Nanobody substitutions against an Acaryochloris RNA ligase family protein

The target is a putative 2',5' RNA ligase family protein from Acaryochloris, or one domain of it: MDRYFLALLPPEDIQEEVCCIQQKFAEQYQSCKALNSPPHITLQPPFDWPPDASTAHPPITALIQGLTAWAHSLQPWPVQLSGFNVFEPRVIYIHVQPTPALLALQTQLQHYCATVWDIRDTRLQSRSFIPHMTVAFRDLTRANFYASWPHFQDRPFEHHFIASCLTLLKHNGQRWETFSQAIFGA

The starting nanobody, numbered sequentially along its chain, is: QLQLQESGPGLVKPSETLSLTCTVSGGSINSPIYAWSWIRQPPGKGLEWIGHIAFRGITKYNPSLKNRVTISVDTSKNQFSLKLSSVTAADTAVYYCAREDVFKMKYDSRGQGTLVTVSS

Here is the predicted structure of the unmutated complex.
């Protein structure tokens, strides 16, 4: 099974800055899992897809076609990144301002994935969507969470960028790579 | 231009099965961005969603009706169908088929509707 997820990615300069923070967690707190993907705001968590050559299941290009058609009806909008926050005691993330456009995008995408593709991920619970950009998770121990958080709690991080495309990422066996992008309308 | 047309018997006896077909023209029923819905309007009441069928044959039904509803698609005829079993007078309504834009969660095309009366 191939694995994919859907996200917004910041521009390269913001990605580089976030990667530096993620690298600090790897070096100082042995939390490396965030480096397995480019910096991103997850919209649809990872899901499985049969390889094109192995089944009568529709190819991934059918999903890409639907996403591309939808993206043409969307307008770019500003995304604000502001400081750090936590999902205690395992996740440290950059706060993403939950604007109406971002919340609507996530709702529509999840509905599409569930309705057309039967993507039902029990990890996804029915809780509110909290947009975020992770800098440490999973392999951040409870001890290292509490050791690191005071250094980030008041650390300034202020950026904005224009969300202008939806990114489909594919797992290559070791890390997540950009596979396809659906460009928003003008 | 996309058009949807309901067809089927306008009179159904109680306890029998209501069966309707929607013929789609001006577009393909086999699409990864649309779902194909049945809705109805009982006399003097609002619209009630019955269910839909999406790409790959995935169905979802109104929980209040789900034990009695079957929605199916025939891509070779560009049609989709409703069967509603064990009908009563409460099932008398104008029945519409519609194309649902799944991302926008709204109908972007609807048939003219067909009245189905459940009566002895």
């Amino acid at each position: 099974m191939d694995r994919y997820f859907l996200a917004l990615l910041p521009p390269e300069d913001i990605q580089e800055e976030v990667c530096c923070i993620q690298q600090k967690f790897a070096e100082q707190y042995q939390s490396c899992k965030a480096l397995n993907s480019p910096p991103h705001i997850t919209l649809q968590p990872p899901f499985d897809w049969p390889p094109d050559a192995s089944t009568a299941h529709p190819p991934i290009t059918a999903l890409i076609q639907g996403l591309t058609a939808w993206a043409h009806s969307l307008q770019p909008w500003p995304v604000q990144l502001s400081g750090f926050n936590v999902f205690e005691p395992r996740v440290i993330y950059i706060h993403v301002q939950p604007t109406p456009a971002l919340l609507a995008l996530q709702t529509q995408l999840q509905h599409y994935c569930a309705t057309v593709w039967d993507i039902r991920d029990t990890r996804l619970q029915s809780r509110s969507f909290i947009p975020h950009m992770t800098v440490a998770f999973r392999d951040l121990t409870r001890a290292n969470f509490y050791a690191s958080w005071p250094h980030f709690q008041d650390r300034p991080f202020e950026h904005h960028f224009i969300a202008s495309c939806l990114t489909l990422l594919k797992h290559n066996g070791q890390r997540w790579e950009t596979f396809s992008q659906a460009i928003f309308g003008a | 231009q996309l058009q949807l047309q309901e067809s089927g018997p306008g009179l159904v006896k109680p306890s029998e099965t209501l069966s309707l077909t929607c013929t789609v023209s001006g577009g393909s029923i086999n699409s990864p961005i649309y779902a194909w819905s049945w809705i109805r309007q009982p006399p003097g009441k609002g619209l009630e969603w019955i269910g839909h069928i999406a790409f790959r044959g995935i169905t979802k039904y109104n929980p209040s009706l789900k034990n009695r509803v079957t929605i199916s698609v025939d891509t070779s005829k560009n049609q989709f169908s409703l069967k509603l079993s064990s009908v009563t007078a409460a099932d008398t309504a104008v029945y519409y088929c519609a194309r649902e834009d799944v991302f926008k969660m709204k109908y972007d095309s609807r048939g003219q509707g067909t009245l189905v009366t459940v009566s002895s």

Every structure and outcome here is a computed prediction, and none has been measured.

Binder F103, in CDR3, rests against target G66, L67, W70, L109 and Y112, while K104 grazes target S73 and Q108. How does F103T/K104N compare with the starting design?

Prediction: It ranks far worse, so the start remains the incumbent. The mutant cannot be placed reliably on the target. Taking a ring out of a hydrophobic patch is a plausible cause, though K104N may contribute.

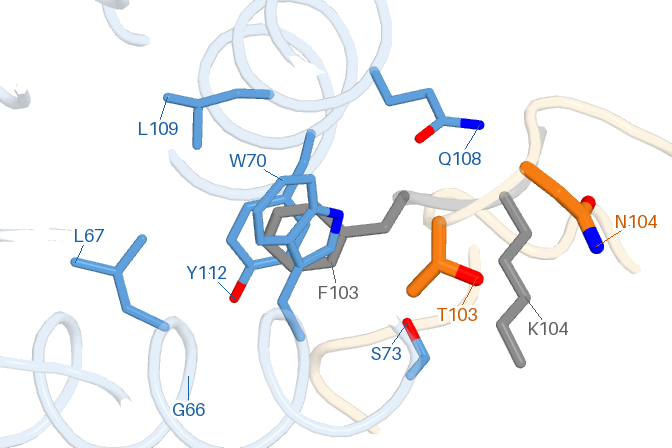
F103T/K104N near target W70 and Y112, with old side chains gray, new ones orange and target residues blue. Only one of the repeated predictions is pictured each time, with dashes for its possible hydrogen bonds; only those that persist from model to model count as bonds in the text.

Binder P32, in CDR1, makes a backbone hydrogen bond to target Y112. In CDR2, R56 contacts target P58 and W117 and hydrogen-bonds to the latter's backbone. What does P32Y/R56I do?

Prediction: The mutant ranks better and becomes the incumbent. Y32 keeps the backbone bond and reaches target A62, Q65 and W117, while I56 retains the arginine's packing without its bond. The tyrosine's broader coverage may explain the gain, but neither substitution is tested alone.

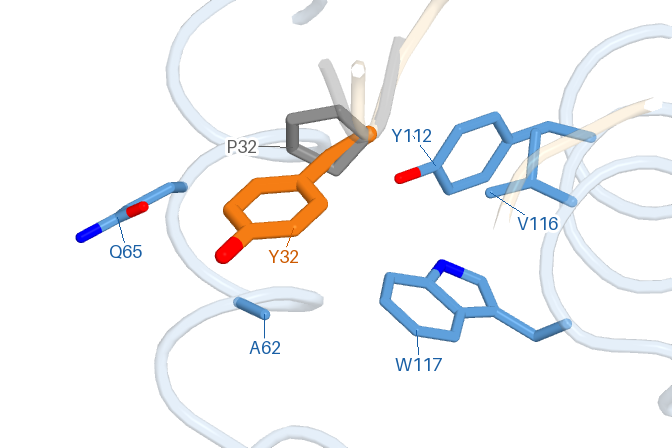
P32Y beside target A62, Q65, Y112 and W117.

Binder S31, in CDR1, has no consistent contact with the target. How does S31D fare?

Prediction: It ranks worse and is dropped. D31 finds no lasting partner either, so contacts do not explain the result.

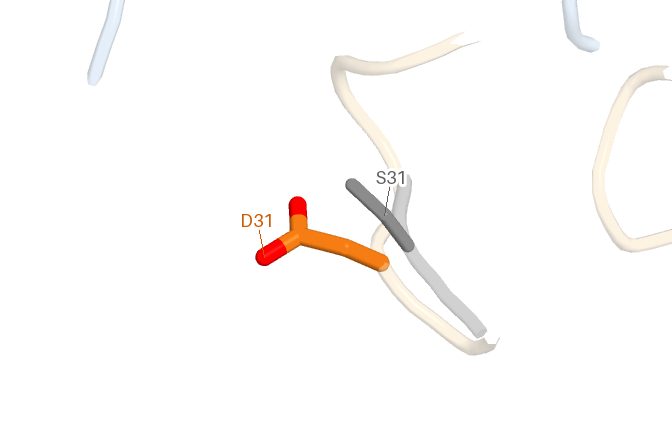
S31D, with no target residue near enough to draw.

Binder I33 in CDR1 touches target G66, I56 meets target P58 and W117, and F103 covers the patch around target W70. What follows from I33Q/I56F/F103Q?

Prediction: The combination ranks far worse. Q33 only brushes target A69, F56 keeps the same partners, and binder Y32 loses its backbone bond. Q103 hydrogen-bonds to target S73 and the W70 backbone, but such bonds may be poor compensation for lost hydrophobic packing.

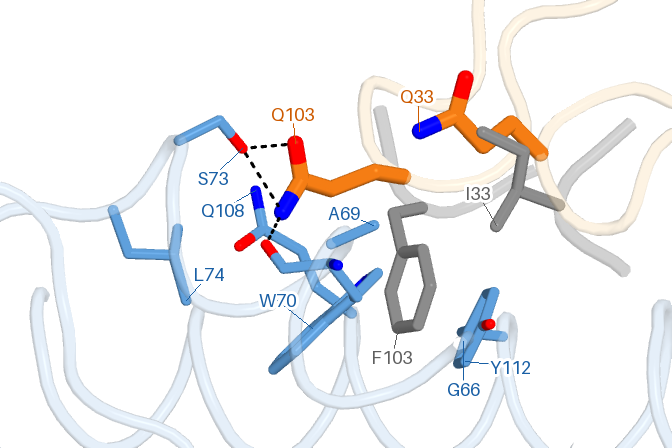
F103Q and I33Q near target G66, A69, W70 and S73.

Binder F103 lies against target L67, W70, L109 and Y112. Where does F103P rank?

Prediction: It ranks better and is carried forward. P103 holds on to target W70 and Y112, and binder I33 now reaches Y112 too. An aromatic ring is evidently dispensable here, and proline may stiffen the loop while still offering a nonpolar surface.

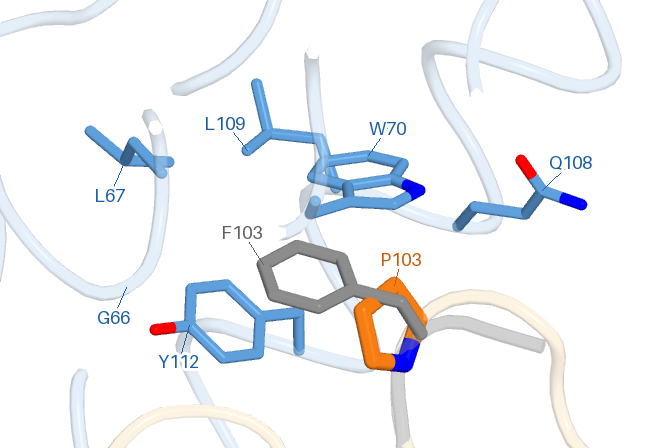
F103P among target L67, W70, L109 and Y112.

Binder A54, in CDR2, skims target T115 and V116, and P103 sits on target W70 and Y112. What about A54P/P103M?

Prediction: This pair ranks far worse. P54 presses on target V116 and M103 on target W70 and L74, but the nanobody shifts. Its Y32 loses target A62 and W117 and the bond to Y112, which may outweigh the new contacts.

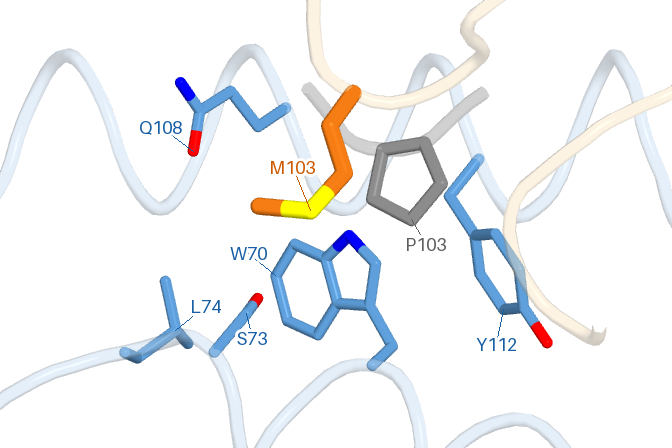
P103M near target W70, L74 and Y112.

Neither S31 nor A35 in the binder's CDR1 touches the target steadily. How does S31D/A35V compare?

Prediction: It ranks worse, and the incumbent stands. D31 still lacks a partner, and V35 just reaches target T115 and V116. Since S31D alone also ranks worse, the valine need not be responsible.

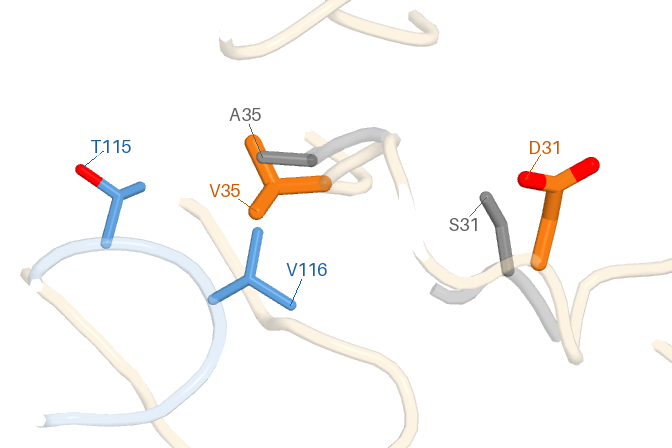
A35V and S31D, with target T115 and V116.

With binder S31 lacking a regular partner and A54 lightly touching target T115 and V116, what does S31D/A54P do?

Prediction: The mutant ranks worse. P54 meets target V116, while binder Y32 trades target A62, W117 and its Y112 bond for A69. That rearrangement may hurt, although S31D could account for the outcome by itself.

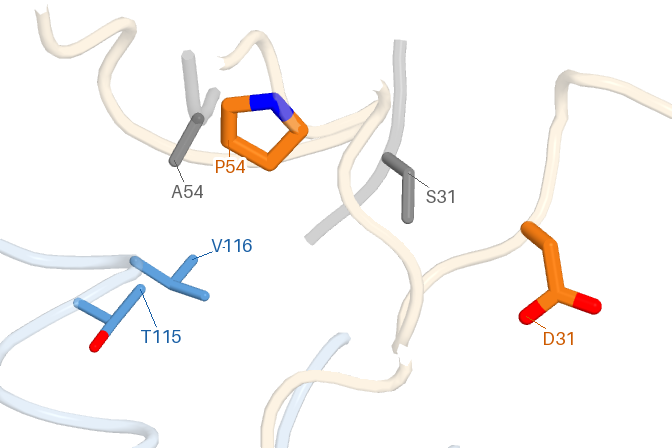
A54P and S31D, with target T115 and V116.

Binder N30, in CDR1, makes no lasting contact, and A54 borders target T115 and V116. Where does N30S/A54P land?

Prediction: It ranks far worse. S30 gains no partner, P54 leans on target V116, and binder Y32 again leaves target A62 and W117. Though A54P is never tested alone, this recurring pattern suggests that proline there disturbs how CDR1 sits.

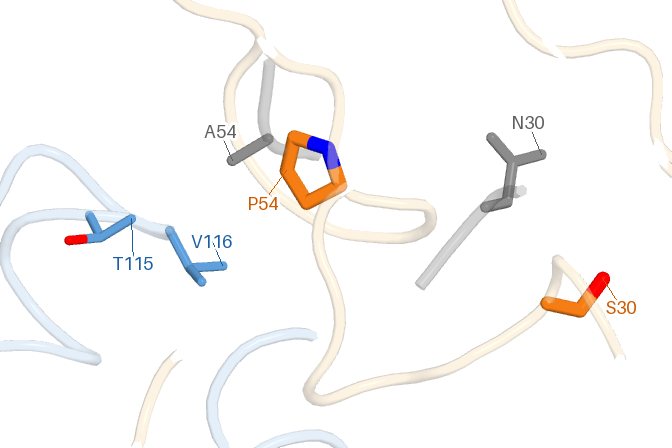
A54P and N30S, with target T115 and V116.

Binder I33 now contacts target G66, A69 and Y112. What is the effect of I33G?

Prediction: This single substitution ranks far worse. G33 retains only a faint contact with target Y112. Isoleucine probably fills space over the small residues of the target helix, whereas glycine leaves a gap and may loosen the loop.

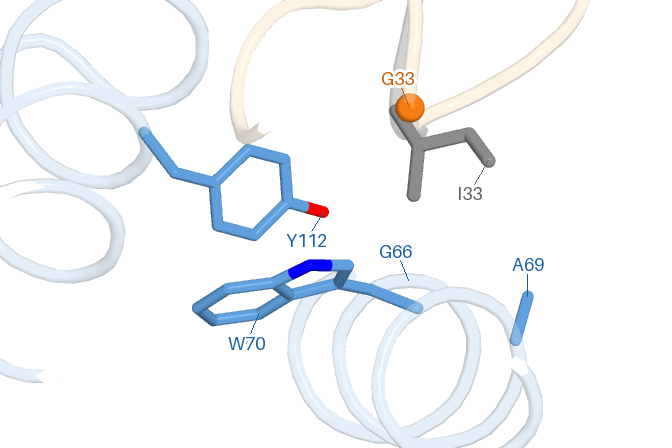
I33G near target G66, A69 and Y112.

Binder A35 has no steady partner, E100 in CDR3 grazes target H111, and P103 rests on target W70 and Y112. How does A35V/E100Y/P103M fare?

Prediction: It ranks better, and all three substitutions enter the incumbent. V35 fits against target T115 and V116. Y100 lies on target H111 and T115 and hydrogen-bonds to the histidine. M103 contacts target W70 and L74 and makes a backbone hydrogen bond to Q108. Binder Y32 and H52 also gain bonds to target Q65 and the T115 backbone, respectively. Fuller coverage of the target helices probably helps, but no one substitution can take the credit.

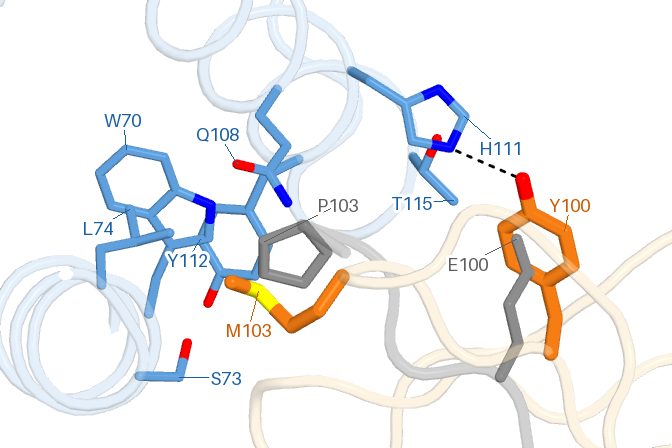
P103M and E100Y near target W70, L74, Q108, H111 and T115.

Binder Y32 covers target Q65, G66 and W117, with a hydrogen bond to Q65 and a backbone bond to Y112. What happens with Y32G?

Prediction: The mutant ranks far worse. G32 merely brushes target Y112 and V116, and binder I33 loses target A69. The tyrosine seems both to supply contacts and to position its neighbor.

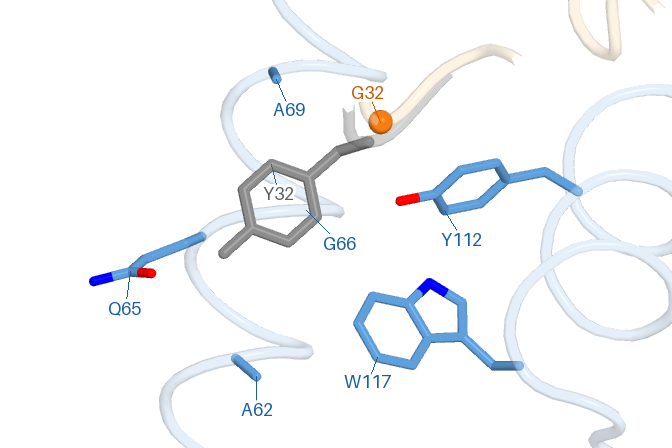
Y32G beside target Q65, G66, Y112 and W117.

Binder Y32 spans target Q65, G66 and W117, V35 meets target T115 and V116, and M103 meets target W70 and L74. How does Y32G/V35A/M103F rank?

Prediction: Far worse. F103 settles on target W70 and Y112, but G32 hardly reaches the target and A35 has no stable contact. Losing the tyrosine could suffice, so little can be concluded about the other substitutions.

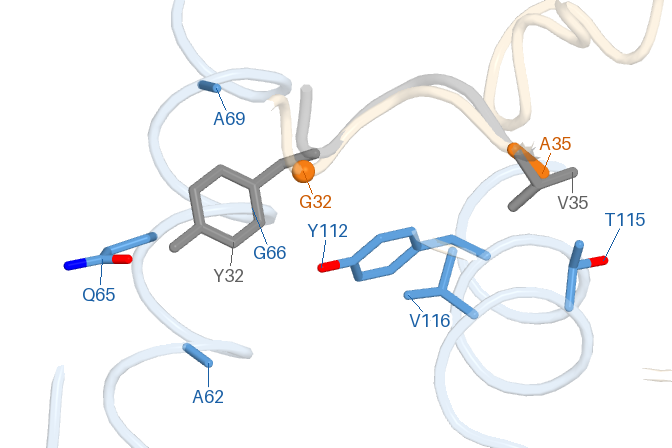
Y32G and V35A near target Q65, G66, T115 and V116.

Binder Y32 combines packing with hydrogen bonds to target Q65 and Y112. What does Y32N do?

Prediction: It ranks far worse. N32 makes only glancing contacts with target Q65, G66, A69, Y112 and V116. Asparagine can form hydrogen bonds, but it probably lacks the reach and broad face this site favors.

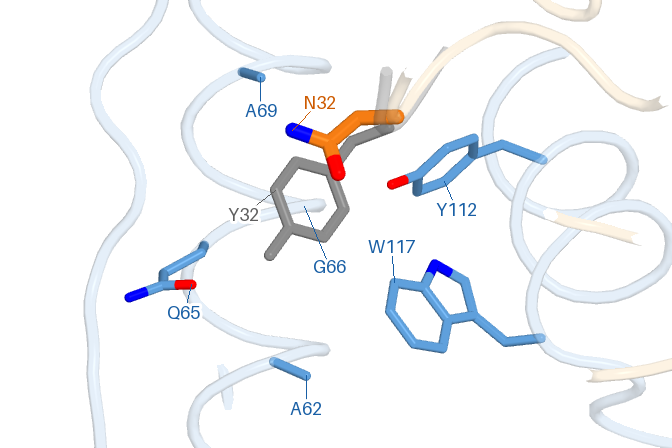
Y32N beside target Q65, G66, A69 and W117.

Binder I33 touches target A69. In CDR3, V102 nestles among target Y112, T115 and V116, and M103 engages target W70, L74 and Q108. What comes of I33D/V102F/M103G?

Prediction: The trio ranks far worse, and no dependable placement emerges. A charge beside a nonpolar surface, crowding by phenylalanine and loss of the methionine are all possible causes that cannot be separated here.

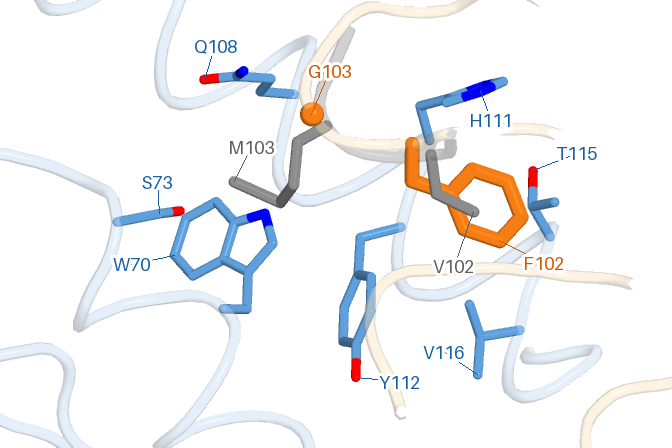
V102F and M103G laid onto the incumbent's pose, near target W70, Y112, T115 and V116.

Binder Y32 contacts target Q65, G66, Y112 and W117, V35 touches target T115 and V116, and I56 lies on target P58, A62 and W117. How does Y32P/V35A/I56R compare?

Prediction: Restoring these starting residues ranks far worse. R56 hydrogen-bonds to target H57 and the W117 backbone, but P32 gives up target Q65 and A35 loses its partners. Binder H52 and K60 also lose bonds to the target backbone. The arginine's gains apparently do not offset these losses.

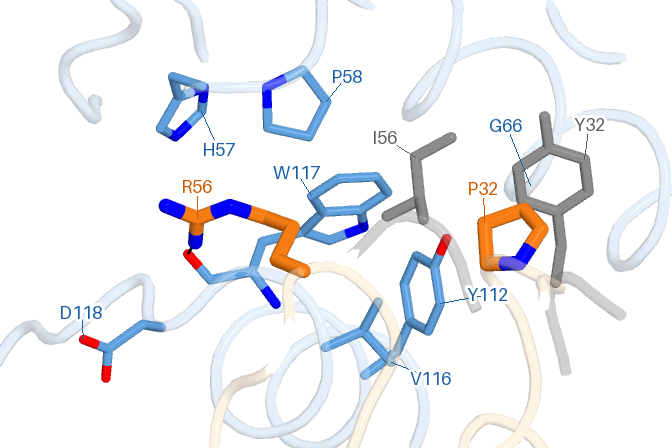
Y32P and I56R near target H57, P58, G66 and W117.

The best design overall carries P32Y/A35V/R56I/E100Y/F103M and ranks far better than the start, with a confidently predicted interface: QLQLQESGPGLVKPSETLSLTCTVSGGSINSYIYVWSWIRQPPGKGLEWIGHIAFIGITKYNPSLKNRVTISVDTSKNQFSLKLSSVTAADTAVYYCARYDVMKMKYDSRGQGTLVTVSS

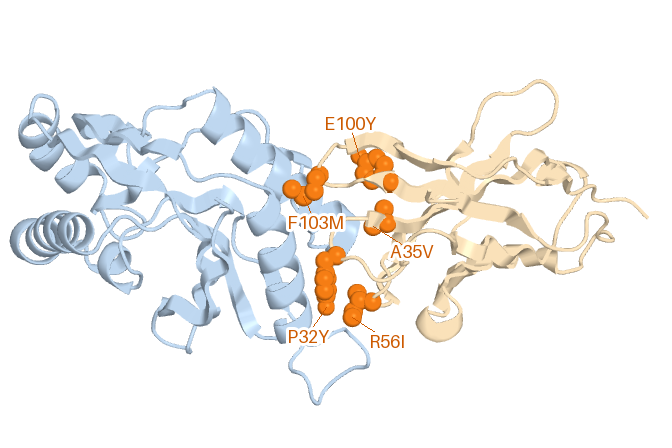
The final complex, with the target pale blue, the binder pale orange and side chains that differ from the start as orange spheres.

Against this target, the predictions favor broad, mostly nonpolar coverage of the helices, supported by hydrogen bonds. The clearest evidence is in the binder's CDR1, where single substitutions support tyrosine at 32, against target Q65, G66 and W117, and a hydrophobic side chain such as isoleucine at 33, over target A69. Binder position 103 favors a nonpolar residue against target W70: proline ranks better than phenylalanine, and methionine serves in the best combination.

With support only from combined substitutions, the predictions also favor binder valines at 35 and 102 against target T115 and V116, isoleucine at 56 against target P58 and W117, and tyrosine at 100 against target H111. In the binder, they disfavor glycine or asparagine at 32, glycine at 33 and aspartate at 31. Less certainly, they argue against proline at 54, polar residues at 33 or 103, and glycine at 103.